How can a small helical protein hold on to a surface where oily side chains sit among positive charges? Hydrophobic groups gain from being covered, but charged groups pay for losing their water unless they are offered a partner. That was the problem posed by this site on the prepilin-type processing-associated H-X9-DG protein from Nitrobacteraceae. Every structure and outcome I describe was computed, not measured.

The target's sequence was: MSALMTKPVAAPTAIAVSEHLDRLELTMEGQRLELSAGRLRAACKCAHCLRARIDGVFPAQFDGIAITTVAPIGGYAVNIGFSDGHVRGIYPWAYLLQLSAA

The starting design, a minibinder of 92 residues, was: SGKSKKKLKKAIKKFPKALTKAVAEGKSPVEAVAEVVEELQEMDPDDLEEFVDNNAELLKKNPEALDFLIMQGSDNMSKKTKKKIFKIDAEA

The binder faced the target with helices 2, 4 and 5. Each mutant was made from, and compared with, the best design up to that point, which I call the template.

## Mutant 1: I85T

The I85T mutant, set against the template, was predicted to be a far weaker binder. Ile85, on binder helix 5, had only grazed the target's Ala47, yet with threonine the binder could not be placed reliably. So slight a contact hardly explained the loss; perhaps isoleucine supported the binder's own fold.

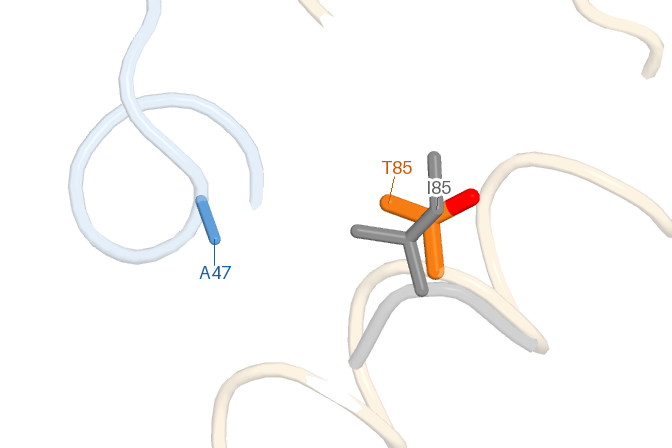
I85T is overlaid on the template's pose near target Ala47, with the old side chain gray, the new one orange and the target's residues blue. In every panel, a dashed line is a polar contact in that particular model; a bond that most other predictions lack is treated as absent in the text.

## Mutant 2: D67Y

D67Y was modelled as highly detrimental to binding. On binder helix 4, Asp67 had rested against the target's Cys46, hydrogen-bonded to its Ala47 backbone and formed a salt bridge with its Arg88. Tyrosine left no dependable binding arrangement, presumably because a neutral ring could not do the work of a compact carboxylate.

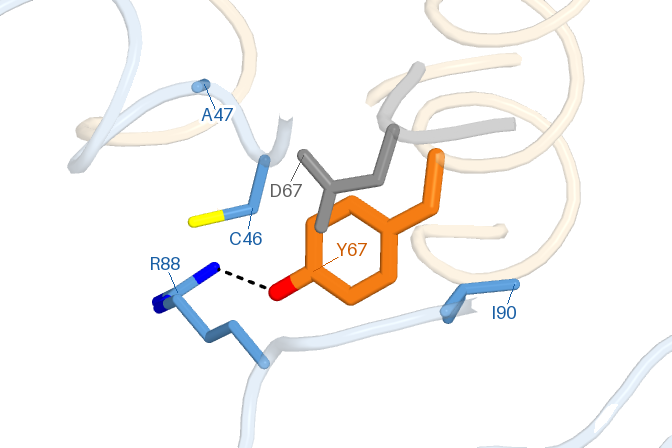
D67Y is shown with target Cys46, Ala47, Arg88 and Ile90.

## Mutant 3: D67F

I'd call D67F a heavy loser for predicted binding. Phenylalanine offered neither a charge for the target's Arg88 nor an acceptor for its Ala47 backbone, and the binder's position was again uncertain. Either bulk or lost polarity could have been responsible.

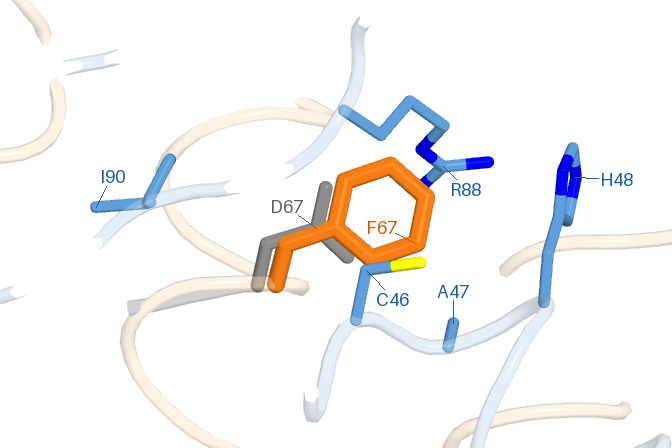
D67F is overlaid on the template's pose beside target Cys46, Ala47, His48 and Arg88.

## Mutant 4: V30M, A34V, D89S

V30M, A34V and D89S together made for a looser binder in the prediction. On binder helix 2, Val30 had met the target's Ile73, and Ala34 its Tyr76. On helix 5, Asp89 had touched the target's Ala47, hydrogen-bonded to its His48 and paired with its Arg88. No trustworthy complex emerged. Losing that charge pair was a plausible cause, but I could not separate the three mutations.

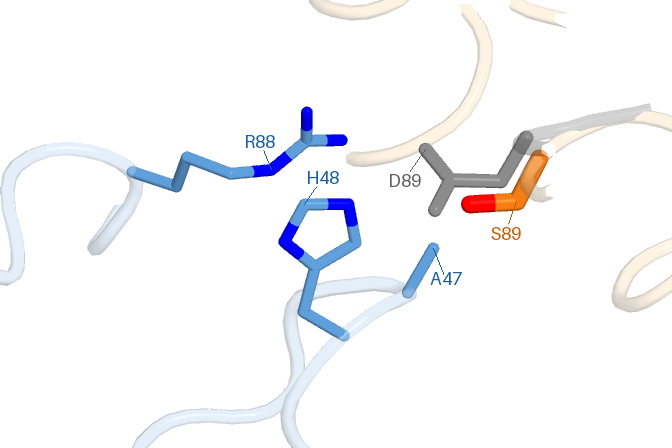
D89S is shown with target Ala47, His48 and Arg88.

## Mutant 5: D67A

The D67A mutant's computed affinity sank far below the template's. Alanine removed the carboxylate that had engaged the target's Ala47 and Arg88, and the binder found no settled position. Since a small replacement fared as badly as the rings, I inferred that the missing aspartate chemistry was the common problem.

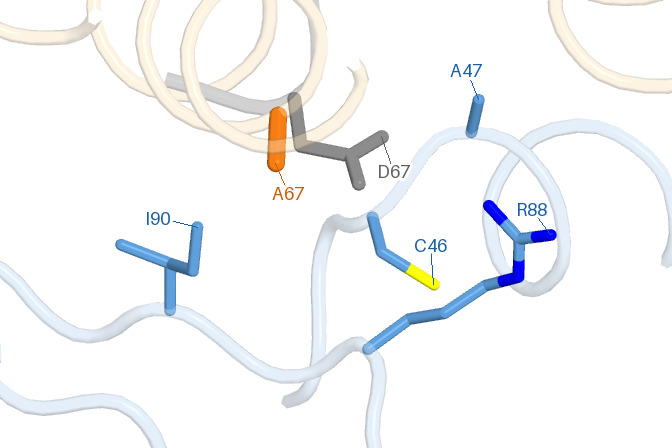
D67A is shown with target Cys46, Ala47, Arg88 and Ile90.

## Mutant 6: F68A

With F68A applied, predicted binding was greatly enhanced. Phe68, on binder helix 4, had lain against the target's Ile90 and Pro92, whereas alanine only brushed Ile90. Helix 2 changed its contacts too: binder Val30 gained the target's Tyr76 and Ile90, and binder Val37 reached Tyr76 as Glu31 left it. The ring may have been propping that helix away from the surface. This mutant became the template.

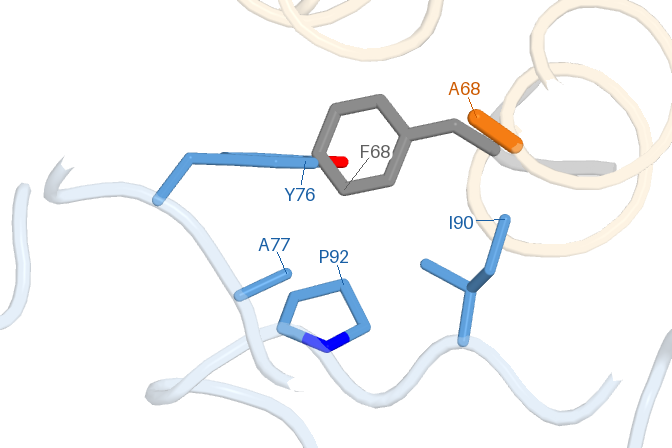
F68A is shown with target Tyr76, Ala77, Ile90 and Pro92.

## Mutant 7: I70S

The I70S mutant, set against the new template, was a much weaker binder in the model. Ile70, on binder helix 4, had covered the target's Cys46, Ala47 and Leu50. Serine kept Cys46 and hydrogen-bonded to the target's Lys45 backbone. Although binder Met71 gained contacts, Asp75 lost its salt bridge to Lys45, and helix 5 lost packing on the target's Leu50 and Ile54. In this setting, the losses apparently outweighed the gains.

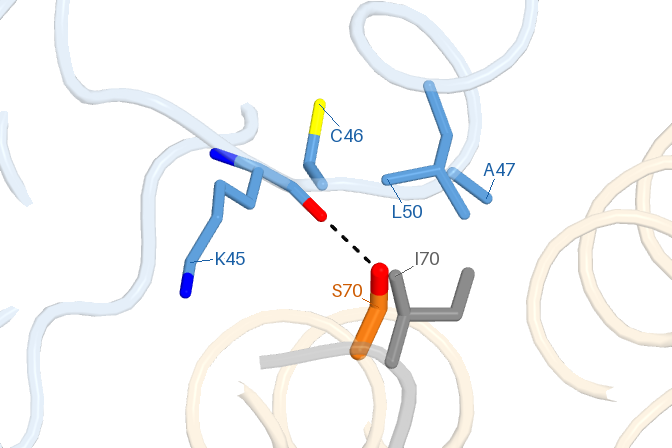
I70S is shown with target Lys45, Cys46, Ala47 and Leu50.

## Mutant 8: S74R

S74R was predicted to be severely detrimental to binding. Ser74, on binder helix 4, had just reached the target's Lys45, while arginine found no lasting partner. Binder Gln72 gained the target's Leu4, but the helix 2 packing acquired with F68A disappeared. A long cation beside a lysine may have pushed the binder out of place.

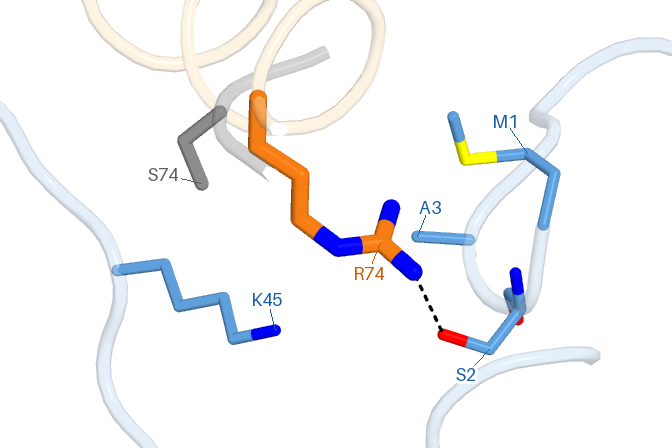
S74R is shown with target Met1, Ser2, Ala3 and Lys45.

## Mutant 9: F86N

I'd call F86N roughly neutral for predicted binding, and the template stayed. Phe86, on binder helix 5, had spanned the target's Leu50, Arg51 and Ile54. Asparagine kept only Arg51, adding a hydrogen bond from its own backbone. Some other packing was lost, but binder Ile85 reached Leu50 and binder Asp89 paired with Arg51, which may have compensated. The ring seemed dispensable.

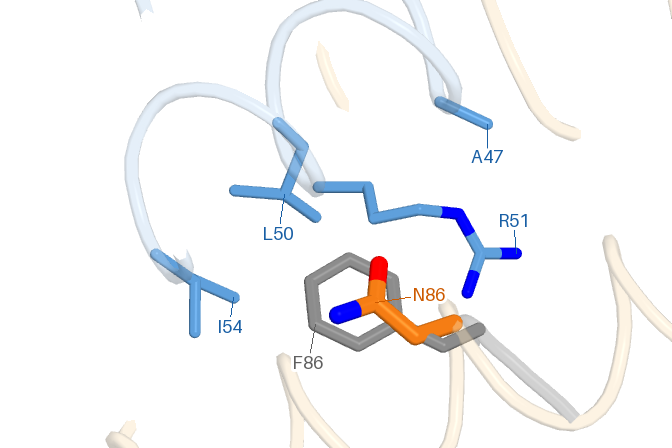
F86N is shown with target Ala47, Leu50, Arg51 and Ile54.

## Mutant 10: E31N

E31N made the binder looser, according to the calculation. Glu31, on binder helix 2, had skimmed the target's Ile73 and Gly74. The shorter asparagine held no consistent contact, and neighbouring Val30 lost the target's Ile90. Asparagine suits helices less well than glutamate, which might have contributed.

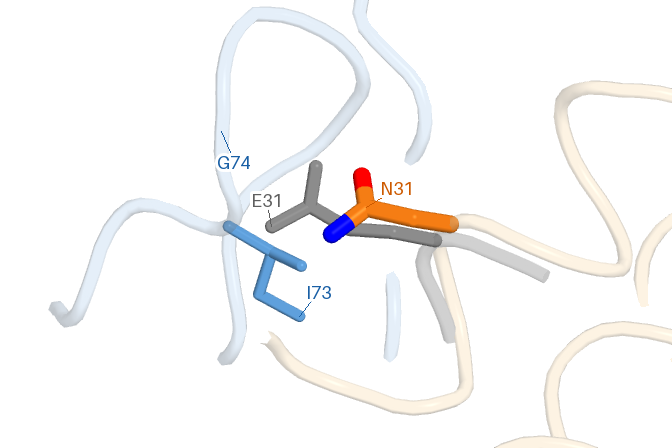
E31N is shown with target Ile73 and Gly74.

## Mutant 11: D75K

The D75K mutant's expected affinity fell below the template's. Asp75, in the binder loop after helix 4, had formed a salt bridge with the target's Lys45. Lysine made no stable contact, and binder Ile70 lost the target's Cys46. The simplest reading was that reversing the charge removed a useful attraction.

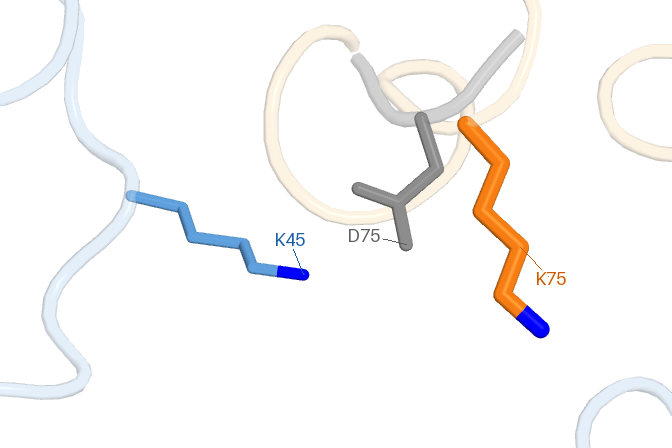
D75K is shown with target Lys45.

## Mutant 12: A68V

With A68V applied, modelled binding was sharply reduced. Alanine had lightly touched the target's Ile90, but valine leaned on its Tyr76. Binder Ile70 lost the target's Cys46, and binder Asp75 its bridge to Lys45. With both valine and phenylalanine far behind alanine, position 68 seemed to have very little room.

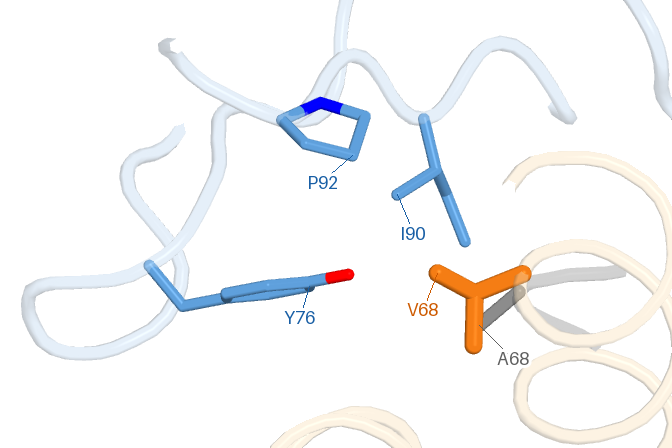
A68V is shown with target Tyr76, Ile90 and Pro92.

## Mutant 13: V30A, Q41D, F86A

The mutant carrying V30A, Q41D and F86A, set against the template, was predicted to be a stronger binder. On binder helix 2, Ala30 only grazed the target's Ile73, Tyr76 and Ile90, where valine had packed, along with its Met5. Binder Gln41 had rested on Met5, whereas aspartate just reached the target's Ser2. On helix 5, Ala86 retained only the target's Arg51.

Other contacts shifted: binder Val37 moved from the target's Tyr76 to Met5, Ile70 moved from its Cys46 to Lys45, Leu66 gained its Ala47, and Gln72 lost a hydrogen bond to Tyr76. Smaller side chains may have let the helices settle differently, though no single mutation could take the credit. All three joined F68A in the template.

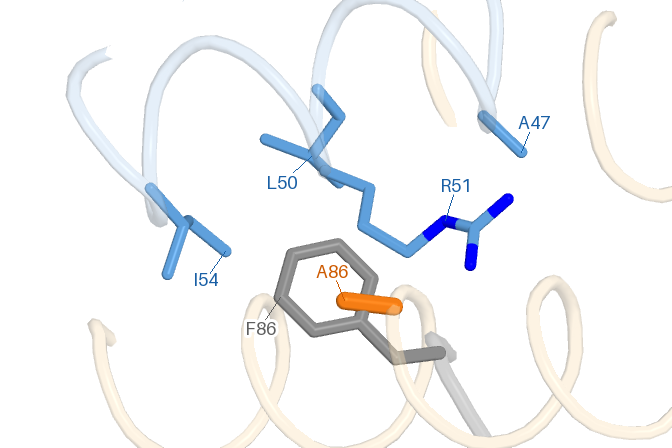
F86A is shown with target Ala47, Leu50, Arg51 and Ile54.

## Mutant 14: M71F, Q72H, K82R

M71F, Q72H and K82R together were computed to be strongly detrimental to binding. Met71, on binder helix 4, had nestled among the target's Leu4, Lys45, Pro92 and Tyr95; phenylalanine exchanged Leu4 for Ile90. Binder Gln72 had hydrogen-bonded to the target's backbone at Ser2 and Met5, whereas histidine lay against its Tyr76. On helix 5, Arg82 kept the lysine's contact with target Leu50. I suspected the rigid ring or the lost hydrogen bonds, but neither was tested alone.

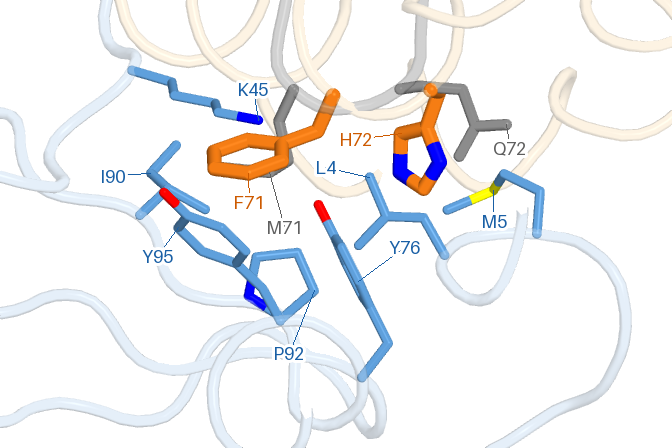
M71F and Q72H are shown with target Leu4, Met5, Lys45, Tyr76, Ile90, Pro92 and Tyr95.

## Mutant 15: M71H

I'd call M71H a loser for predicted binding, by a wide margin. Histidine kept the target's Lys45, Pro92 and Tyr95 but lost its Leu4, and binder Val37 lost the target's Met5. A polar ring probably fitted this largely hydrophobic patch less well than flexible methionine.

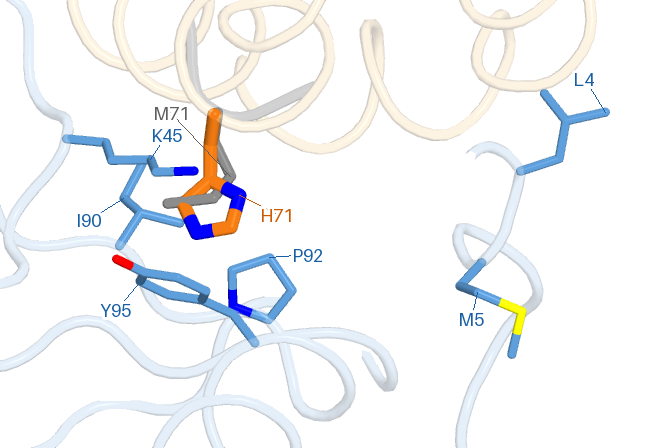
M71H is shown with target Leu4, Lys45, Pro92 and Tyr95.

## Mutant 16: M71D

M71D made the modelled binder far looser. Of methionine's partners on the target, aspartate retained only Pro92, although binder Ser74 gained a hydrogen bond to the target's Lys45. Despite that nearby positive charge, a short acid seemed a poor substitute for a long nonpolar chain.

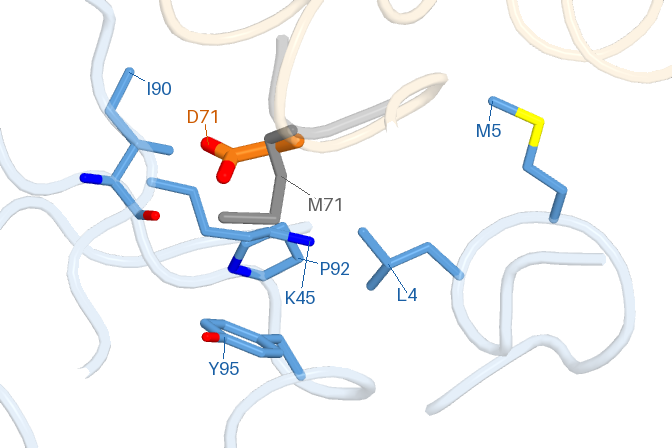
M71D is shown with target Leu4, Lys45, Pro92 and Tyr95.

## Mutant 17: E64V, M71E, K83E

For the E64V, M71E and K83E mutant, predicted affinity dropped below the template's. On binder helix 4, position 64 brushed the target's Ile90 both before and after, while Glu71 kept the target's Lys45, Pro92 and Tyr95 but lost its Leu4. On helix 5, Glu83 met the target's Ile54 more fully than lysine had, and Asp89 lost its bridge to the target's Arg51. Burying a charge at position 71 was a likely cost, though the accompanying mutations blurred the attribution.

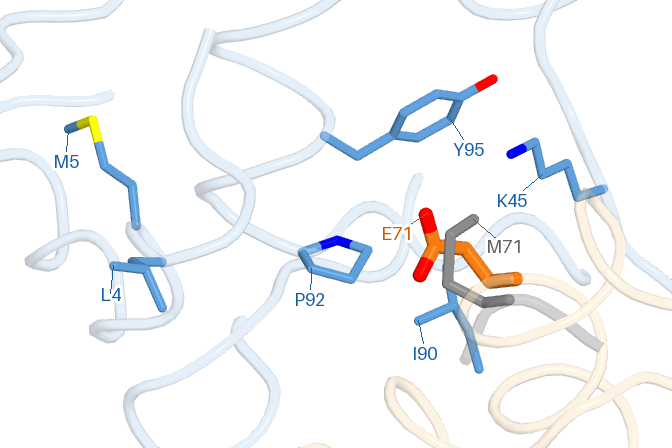
M71E is shown with target Leu4, Lys45, Pro92 and Tyr95.

## Mutant 18: I70S

With I70S applied to the current template, predicted binding was enhanced. Isoleucine had touched the target's Lys45, Ala47 and Leu50; serine hydrogen-bonded to the Lys45 backbone and sat against Cys46 and Ala47. Binder Ala30, Asp67 and Ile85 gained packing on the target's Ile73, Arg88 and Ala47, respectively, while binder Val37 lost the target's Met5 and Asp89 its hydrogen bond to target His48.

The same mutation had fared very poorly before V30A, Q41D and F86A were present, although it made that backbone bond then too. Perhaps the trimmed interface could now accommodate the bond with less sacrifice elsewhere. This mutant became the template.

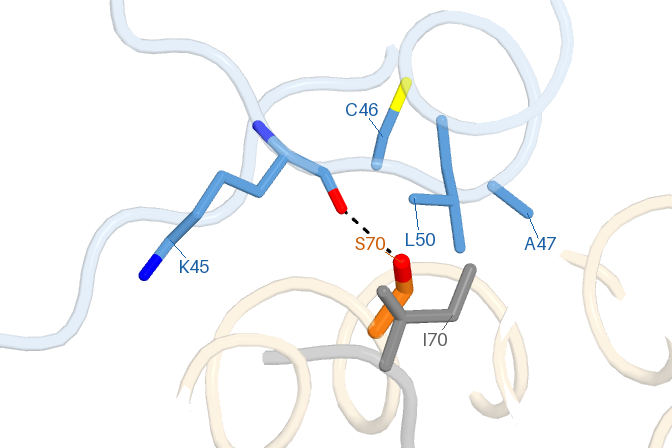
I70S is shown with target Lys45, Cys46, Ala47 and Leu50.

## What this target wanted

The best design overall was mutant 18, which carried V30A, Q41D, F68A, I70S and F86A. It was predicted to bind far better than the start, with a confidently modelled interface.

Its sequence was: SGKSKKKLKKAIKKFPKALTKAVAEGKSPAEAVAEVVEELDEMDPDDLEEFVDNNAELLKKNPEALDALSMQGSDNMSKKTKKKIAKIDAEA

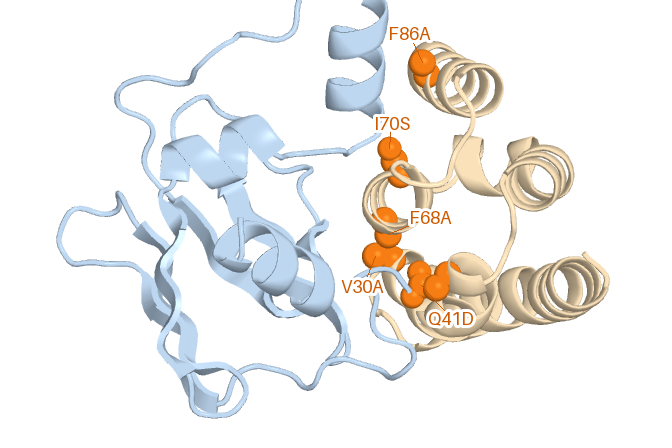
The final complex is shown with the target pale blue, the binder pale orange and the side chains that differ from the start as orange spheres.

The predictions favored two anchors on binder helix 4. One was aspartate at 67, meeting the target's Arg88 and Ala47 backbone. The other was flexible, nonpolar methionine at 71, which finally lay among the target's Cys44, Lys45, Cys46, Ile90, Tyr91 and Tyr95. Around them, they favored an acid at binder position 75 for the target's Lys45, glutamate at 31 by its Ile73, and isoleucine at 85 over its Ala47 and Leu50. Binder Asp89 paired with the target's Arg51 and Arg88, though it was never mutated alone.

Elsewhere the predictions favored small side chains, most clearly alanine at 68. Alanines at 30 and 86 did well as part of a group with Asp41, and serine at 70 helped only with that group in place. They disfavored bulk at 68, losing the carboxylate at 67, polar or charged replacements at 71, and positive charge at 74 or 75, beside the target's Lys45.